Side-chain variants of an antibody Fv against a Nocardia carrier domain-containing protein

The target, from a Nocardia carrier domain-containing protein, has this sequence: MTGVHSDVAQRVRQLVAAMAPEPGETEDDRRLVEDLGFDSLRLMELTVVLERAFGLPRYRPEQVAGVLRVGDVIALIERTLS

The starting antibody Fv has this sequence: VH: QVQLVQSGAEVKKPGSSVKVSCKASGYTFSRSSISWVRQAPGQGLEWIGGIIIKFDRTNYNAKFQGRVTITVDKSTTTAYMELSSLRSEDTAVYFCARDHSGARPFWFEVWGQGTTVTVSS VL: DIQMTQSPSSLSASVGDRVTITCKASQSVYVLLAWYQQKPGKAPKFLIYAADILHSGVPDRFSGSGSGTDFTLTISSLQPEDFATYFCQQFLSKTLTFGQGTKLEIK

Structure prediction before any mutation:
């Protein structure tokens, strides 16, 4: 049985990569909007997918306000699941 | 109001090419992607490929790589799919379909009416 | 490519029945799955995205469930207009693939 932490980060990176408008690597320092090309519609779709994939609660706007990079998404989800 | 209207039915001989058009209206053409999906008689749906119009980037199903070319004309808001070296197995209804985003397609909320292409001697 | 296998290939049912159609992916697609309805001679009609979210205007007798490799489309009380062929489609991969279809016929 593998550890949950390694699985979460890899799954988030895979889902972000699958949904990113701009081609490229989904390294943790990549910015969702400026580097990966997400617009507001695609960000909303990404949020729905992540919530469903991980069984997450609906986040409040202030909880996601600082989520700018792939690493921020991973950290938020890992914190929620812990 | 969002519509995709396709060109009419085609009858083609083996070895020839077909070019199907898909005229889009009712939305900002450059902020979407258009895909082509076919359905042989009595068969399921098969994604051929698509174009992300904003980036002028095409992606093709490997099965069709080398035989298909997808293009757009932004001035007429029309997408085209050209399939070459036609065989009888290419007989199908060809649909264009729009993904609502300006990115790689996920699902298709709007479809054209379909264009029947028949390949026979 | 990610293979999508639906079952059954066809089924017969009566108006008012509860119907369940399954879709299995050859590898995990997480929840990146859509469902379509298609009537003869028509283009497919989009029903569900992200495995379980109904598209606007789709009656609430339709529902989806599942994640990973196993997915289900359910019609809770079959209506005459529901007789059609249903397709699942994954969108994890750049190459989009559809299930082969499940034909739902009137008994």
């Amino acid at each position: 049985m593998t550890g949950v932490h390694s699985d979460v980060a890899q799954r988030v990176r895979q889902l972000v990569a699958a949904m990113a408008p701009e081609p490229g690597e989904t390294e943790d320092d990549r910015r969702l909007v400026e580097d990966l090309g997400f617009d507001s519609l695609r960000l909303m779709e990404l949020t729905v997918v992540l919530e469903r994939a991980f069984g997450l609660p609906r986040y409040r706007p202030e909880q996601v306000a600082g989520v700018l990079r792939v690493g921020d998404v991973i950290a938020l989800i890992e914190r929620t699941l812990s | 109001q969002v519509q995709l209207v396709q060109s009419g039915a085609e009858v083609k001989k083996p070895g020839s090419s077909v070019k199907v058009s898909c005229k889009a209206s009712g939305y900002t053409f450059s902020r979407s992607s258009i895909s082509w999906v076919r359905q042989a008689p009595g068969q399921g749906l098969e994604w051929i490929g698509g174009i992300i119009i904003k980036f002028d980037r095409t992606n093709y199903n490997a099965k069709f790589q080398g035989r298909v070319t997808i293009t757009v004309d932004k001035s007429t808001t029309t997408a085209y799919m050209e399939l070459s070296s036609l065989r009888s197995e290419d007989t199908a209804v060809y649909f264009c379909a729009r993904d609502h985003s300006g990115a790689r397609p996920f699902w298709f909320e709007v479809w054209g009416q379909g264009t029947t292409v028949t390949v026979s001697s | 490519d990610i293979q999508m296998t639906q079952s059954p290939s066809s089924l017969s049912a009566s108006v008012g029945d509860r119907v369940t159609i399954t879709c299995k992916a050859s590898q995990s697609v997480y929840v990146l799955l859509a469902w379509y309805q298609q009537k003869p001679g028509k283009a497919p009609k989009f029903l569900i995205y992200a495995a379980d979210i109904l598209h606007s205007g789709v009656p609430d007798r339709f529902s989806g469930s599942g994640s990973g490799t196993d997915f289900t489309l359910t019609i809770s009380s079959l209506q005459p207009e529901d007789f059609a062929t249903y397709f699942c489609q994954q969108f994890l991969s750049k190459t989009l693939t559809f299930g082969q279809g499940t034909k739902l016929e009137i008994k």

The site spans two helical stretches of the target, R11 to M19 and L41 to A53, and nearby loops that include P21 and D39. It mixes charged side chains with nonpolar ones such as L15, M19 and V49. The antibody's CDR-H3 lies against target R42 and E45, CDR-H2 meets the P21 loop, and CDR-L1 and CDR-L2 cover the surface between R11 and R52.

Antibody residues carry the prefix VH or VL and are numbered sequentially along each chain. All structures and all rises or falls in binding are computed, and none has been checked by experiment. Each round compares one swap with the baseline, the best design so far.

In round 1, VH R104N in CDR-H3 reduces predicted binding. The arginine hydrogen-bonds to the backbone of target A18, while its own backbone bonds to target R42. The asparagine variant cannot be placed reliably on the target, so there are no new contacts to explain the loss. The starting design remains the baseline.

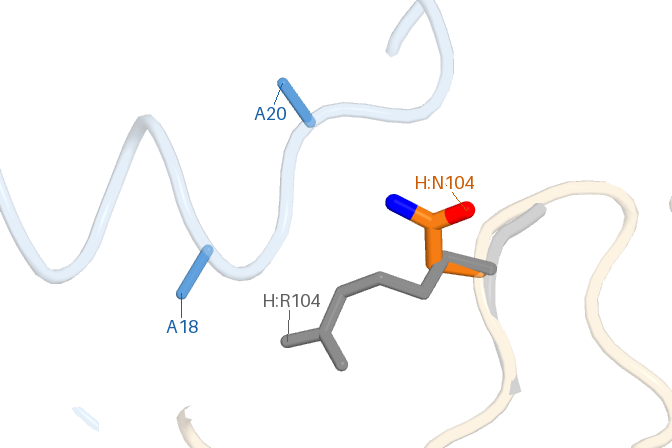
VH R104N is drawn on the baseline pose near target A18 and A20, with the old side chain gray, the new one orange and target residues blue. Only one of the repeated predictions is pictured each time, with dashes for its possible hydrogen bonds; some don't hold up in repeat predictions, and the text doesn't count them.

Round 2 makes VL Y30D in CDR-L1, and computed binding goes up sharply. The tyrosine rests against target R11, Q14 and L15 and hydrogen-bonds to Q14. Aspartate keeps the L15 contact and forms a salt bridge with R11. Pairing that charge probably outweighs the loss of the ring, though packing also shifts elsewhere: VL Y49 reaches target V48, while contacts with target E22, P23 and V49 drop away. The swap enters the baseline.

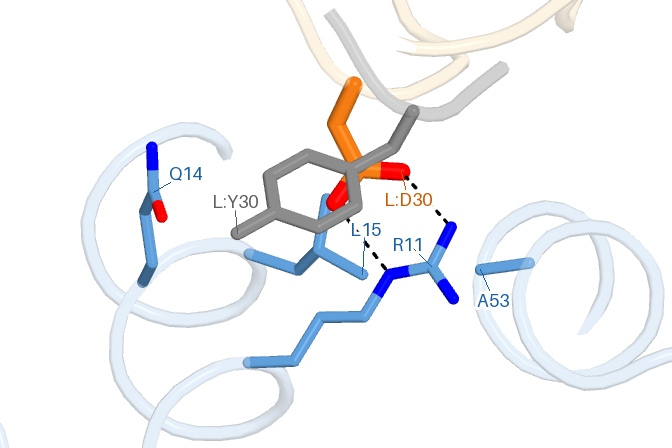
VL Y30D is shown with target R11, Q14, L15 and A53.

With VL K94M in CDR-L3, round 3 leaves predicted binding essentially unchanged. Lysine only grazes target P23, and methionine finds no lasting partner, which suggests a position too peripheral to matter much. Lysine stays.

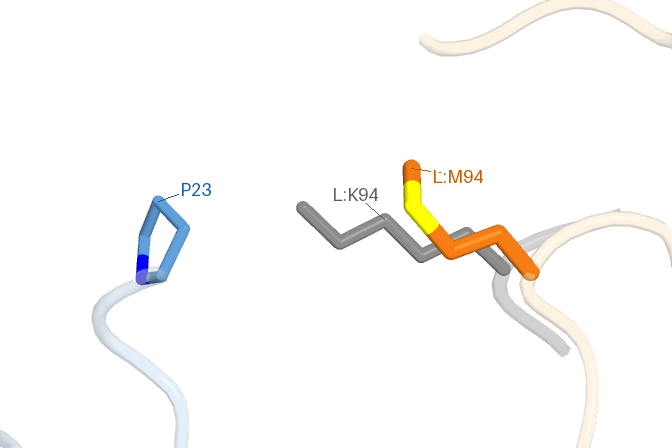
VL K94M is shown with target P23.

Round 4 tests VH F106E in CDR-H3, which comes out about level in the prediction. Phenylalanine lies against target M19 and R42. Glutamate gives up that packing for a salt bridge with R42, but sits near the like charge of target E45. Although neighbouring residues gain some packing, VH D99 and VH S101 lose their bonds to R42. The gains and losses appear to cancel, and the swap is set aside.

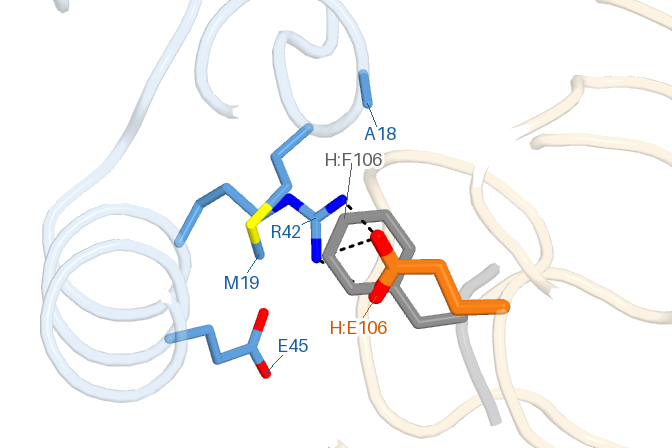
VH F106E is shown with target A18, M19, R42 and E45.

At the same position, VH F106L improves predicted binding in round 5. Leucine touches target M19 and R42 just as phenylalanine does, so the contacts alone do not explain the gain. A smaller aliphatic group may fit more comfortably between the methionine and the arginine's hydrocarbon stem. Leucine is carried forward.

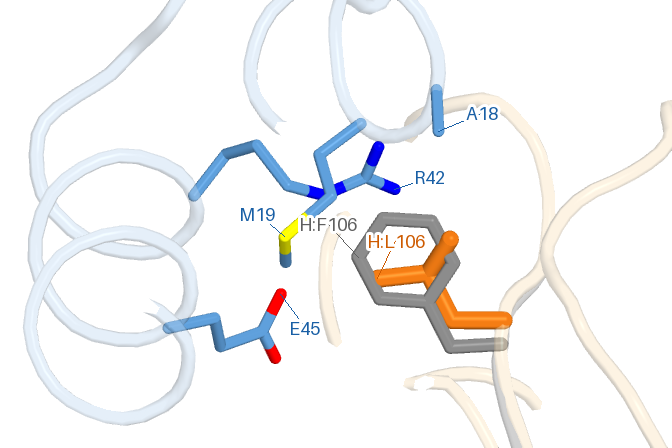
VH F106L is shown with target A18, M19, R42 and E45.

Round 6 shortens that side chain with VH L106A, and the variant is inferior by the score. Alanine loses target M19 and scarcely reaches R42, and added packing by VH H100 and VH A103 does not compensate. A nonpolar residue here seems to need enough length to span both partners. The baseline keeps leucine.

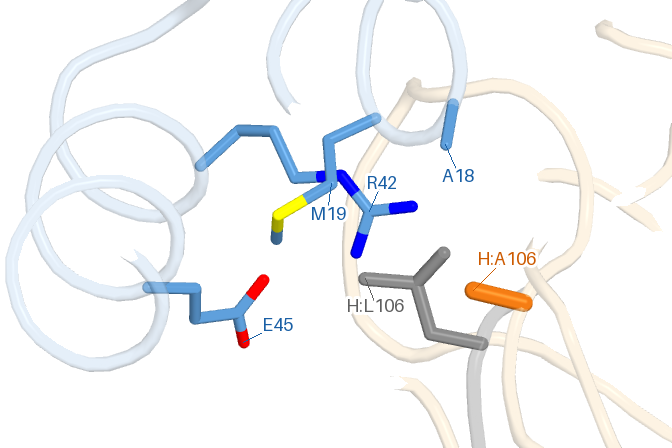
VH L106A is shown with target A18, M19, R42 and E45.

VL V31A in CDR-L1, the swap of round 7, is predicted to be very harmful. In the baseline, valine sits against target R52 and A53, whereas alanine reaches only R52. The branched side chain probably fills space at this end of the helix, although the penalty is large for so small a change in contacts. Valine is retained.

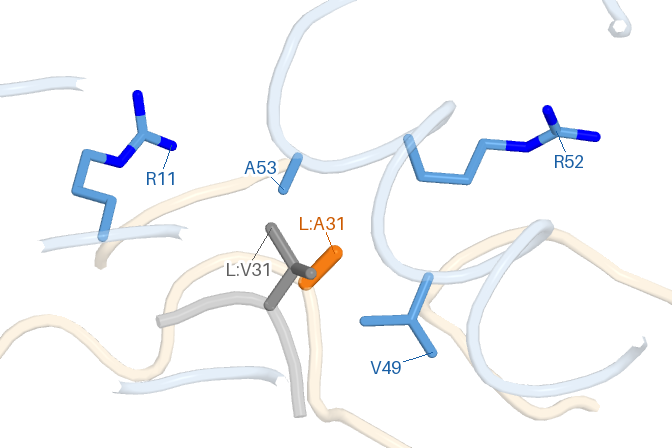
VL V31A is shown with target R11, V49, R52 and A53.

Round 8 returns to CDR-H3 with VH R104S, which comes out ahead in the prediction. Serine gives up the arginine's hydrogen bond to target A18, keeps the backbone bond to R42 and settles against P21. VH S101 also gains packing with target R42, and VL L92 with target Q14. The A18 bond thus looks dispensable. Since asparagine falls behind here, the advantage may lie in serine's particularly compact shape. Serine joins the baseline.

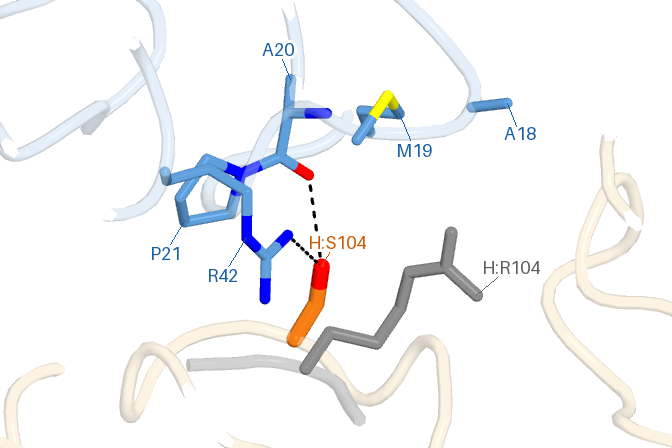
VH R104S is shown with target A18, M19, A20, P21 and R42.

In round 9, VL F91A in CDR-L3 is predicted to be helpful. Neither residue does more than brush target A18, so the effect is probably indirect. VH H100 and VH W107 gain hydrogen bonds to target E45, while some packing around target P21, R42 and R52 is lost or exchanged. Removing the ring may give CDR-H3 room to settle against E45. This variant becomes the baseline.

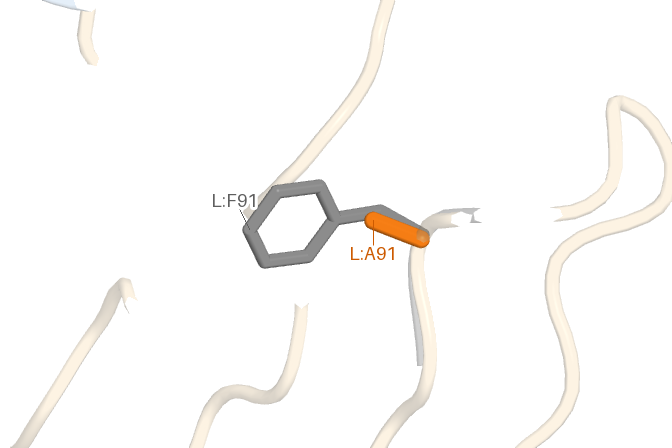
VL F91A is shown with no target residue near enough to draw.

Round 10 changes the next residue with VL L92Q, and computed binding goes down steeply. Leucine rests on target Q14, but glutamine only skims Q14 and A18. VH W107 also loses its contact with target V49, though VL L32 gains one with target M19. Q14 is polar, yet it appears to serve here as a surface to pack against, and the new amide finds no hydrogen bond in return. Leucine stays.

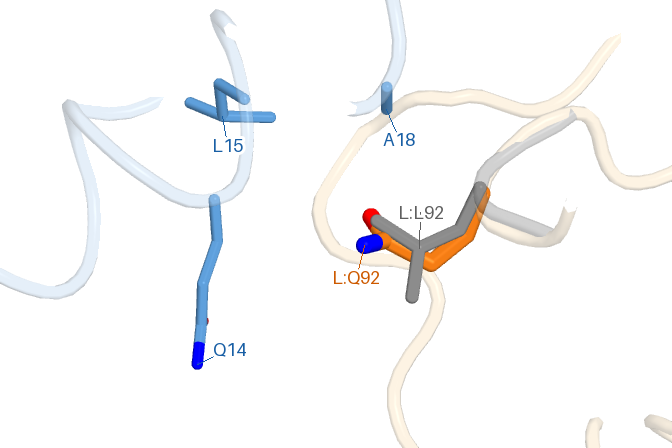
VL L92Q is shown with target Q14, L15 and A18.

VH D99E in CDR-H3 comes out behind in the prediction in round 11. Both acids form a salt bridge with target R42 while lying near the negative charge of target E45. The differences are further along the loop: VH S104 loses its packing with target P21 and a hydrogen bond to R42, and VH W107 loses its bond to E45. The extra methylene probably displaces the loop, and new contacts from VH G102 and VH A103 do not make up for it. Aspartate is kept.

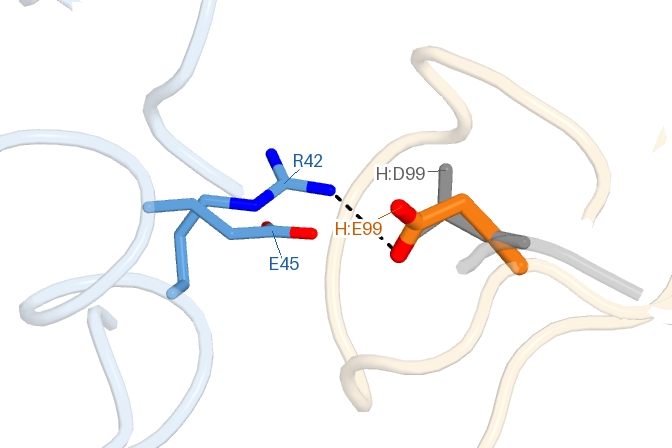
VH D99E is shown with target R42 and E45.

Round 12 introduces VL D52N in CDR-L2, which is predicted to be harmless. Both residues lie against target R52, with asparagine replacing the salt bridge by a hydrogen bond. R52 also picks up packing from VL V31 and a bond from the backbone of VL G66, so neutral partners seem able to stand in for the charge. The baseline keeps aspartate.

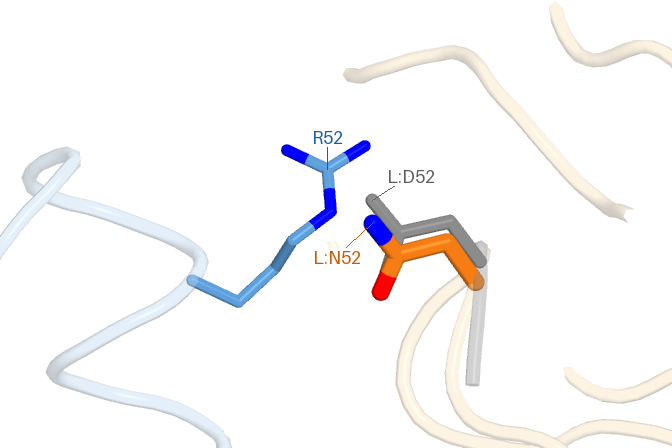
VL D52N is shown with target R52.

In round 13, VH A103L in CDR-H3 is about equal to the baseline by the score. Alanine touches only target R42, while leucine extends to P21 and D39 as well. The contacts do not show why this broader reach earns nothing, though covering an acidic group with hydrocarbon may carry a cost. The swap is not adopted.

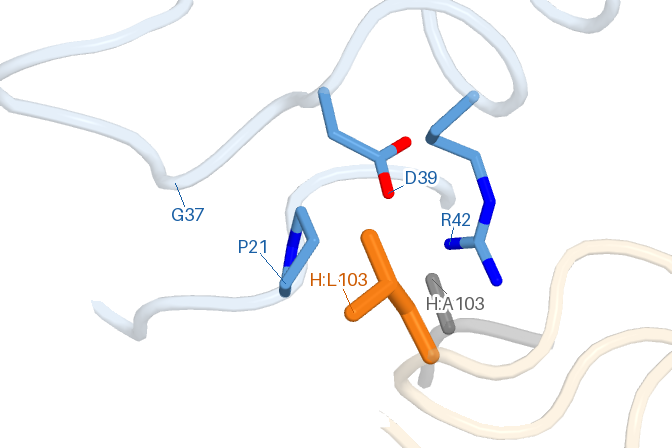
VH A103L is shown with target P21, G37, D39 and R42.

Round 14 tries VH I52L in CDR-H2, and computed binding holds steady. Either isomer makes only glancing contact with target P21, and VH F55 loses its packing against that proline at no evident cost. This edge of the site seems tolerant. Isoleucine remains.

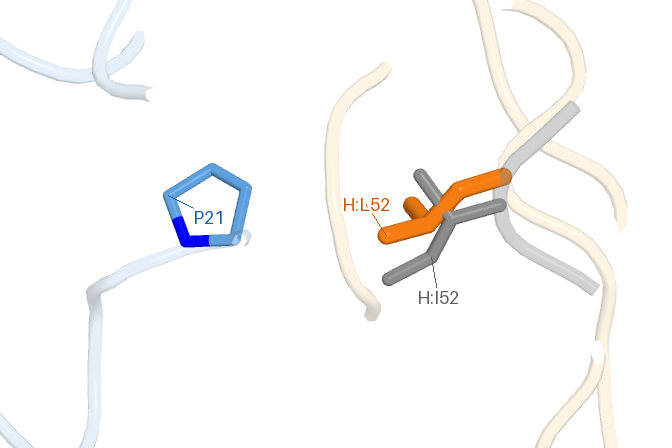
VH I52L is shown with target P21.

With VH R31S in CDR-H1, predicted binding is about unchanged in round 15. Arginine only just reaches target D39 and L41, and serine makes no consistent contact. The arginine forms no salt bridge with D39, which may be why its charge is not missed. The baseline stands.

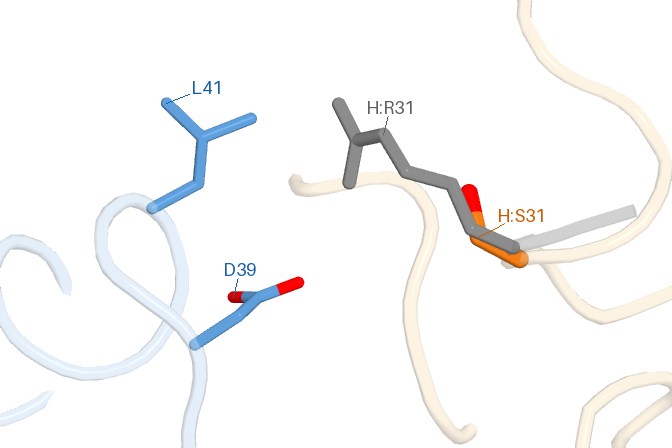
VH R31S is shown with target D39 and L41.

The best design is that of round 9, combining VL Y30D, VL F91A, VH R104S and VH F106L. Its predicted binding is greatly improved over the start, and its interface is modelled with confidence.

Its sequence is: VH: QVQLVQSGAEVKKPGSSVKVSCKASGYTFSRSSISWVRQAPGQGLEWIGGIIIKFDRTNYNAKFQGRVTITVDKSTTTAYMELSSLRSEDTAVYFCARDHSGASPLWFEVWGQGTTVTVSS VL: DIQMTQSPSSLSASVGDRVTITCKASQSVDVLLAWYQQKPGKAPKFLIYAADILHSGVPDRFSGSGSGTDFTLTISSLQPEDFATYFCQQALSKTLTFGQGTKLEIK

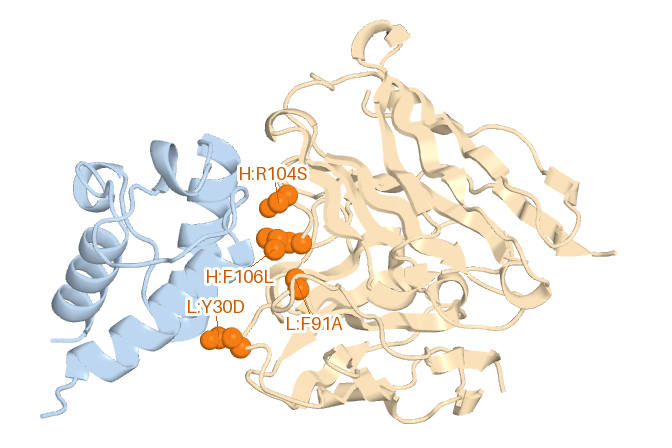
The whole complex is shown with the target pale blue, the antibody pale orange and the side chains that differ from the start as orange spheres.

The predictions favor a binder that pairs the target's arginines with short acids and fits compact nonpolar groups beside them. On the VL side, that means aspartate at VL 30 for target R11, valine at VL 31 against target A53 and leucine at VL 92 against target Q14. Alanine is preferred to phenylalanine at VL 91, and either aspartate or asparagine at VL 52 serves target R52.

Around target R42 and E45, they favor aspartate at VH 99, serine at VH 104 and leucine at VH 106, with VH H100, VH S101 and VH W107 supplying hydrogen bonds. They argue against trimming VL 31 or VH 106 to alanine, lengthening the acid at VH 99, and placing glutamine at VL 92 or asparagine at VH 104. Extra bulk at VH 103 and the swaps tried at the rim, at VH 31, VH 52 and VL 94, make little difference to computed binding.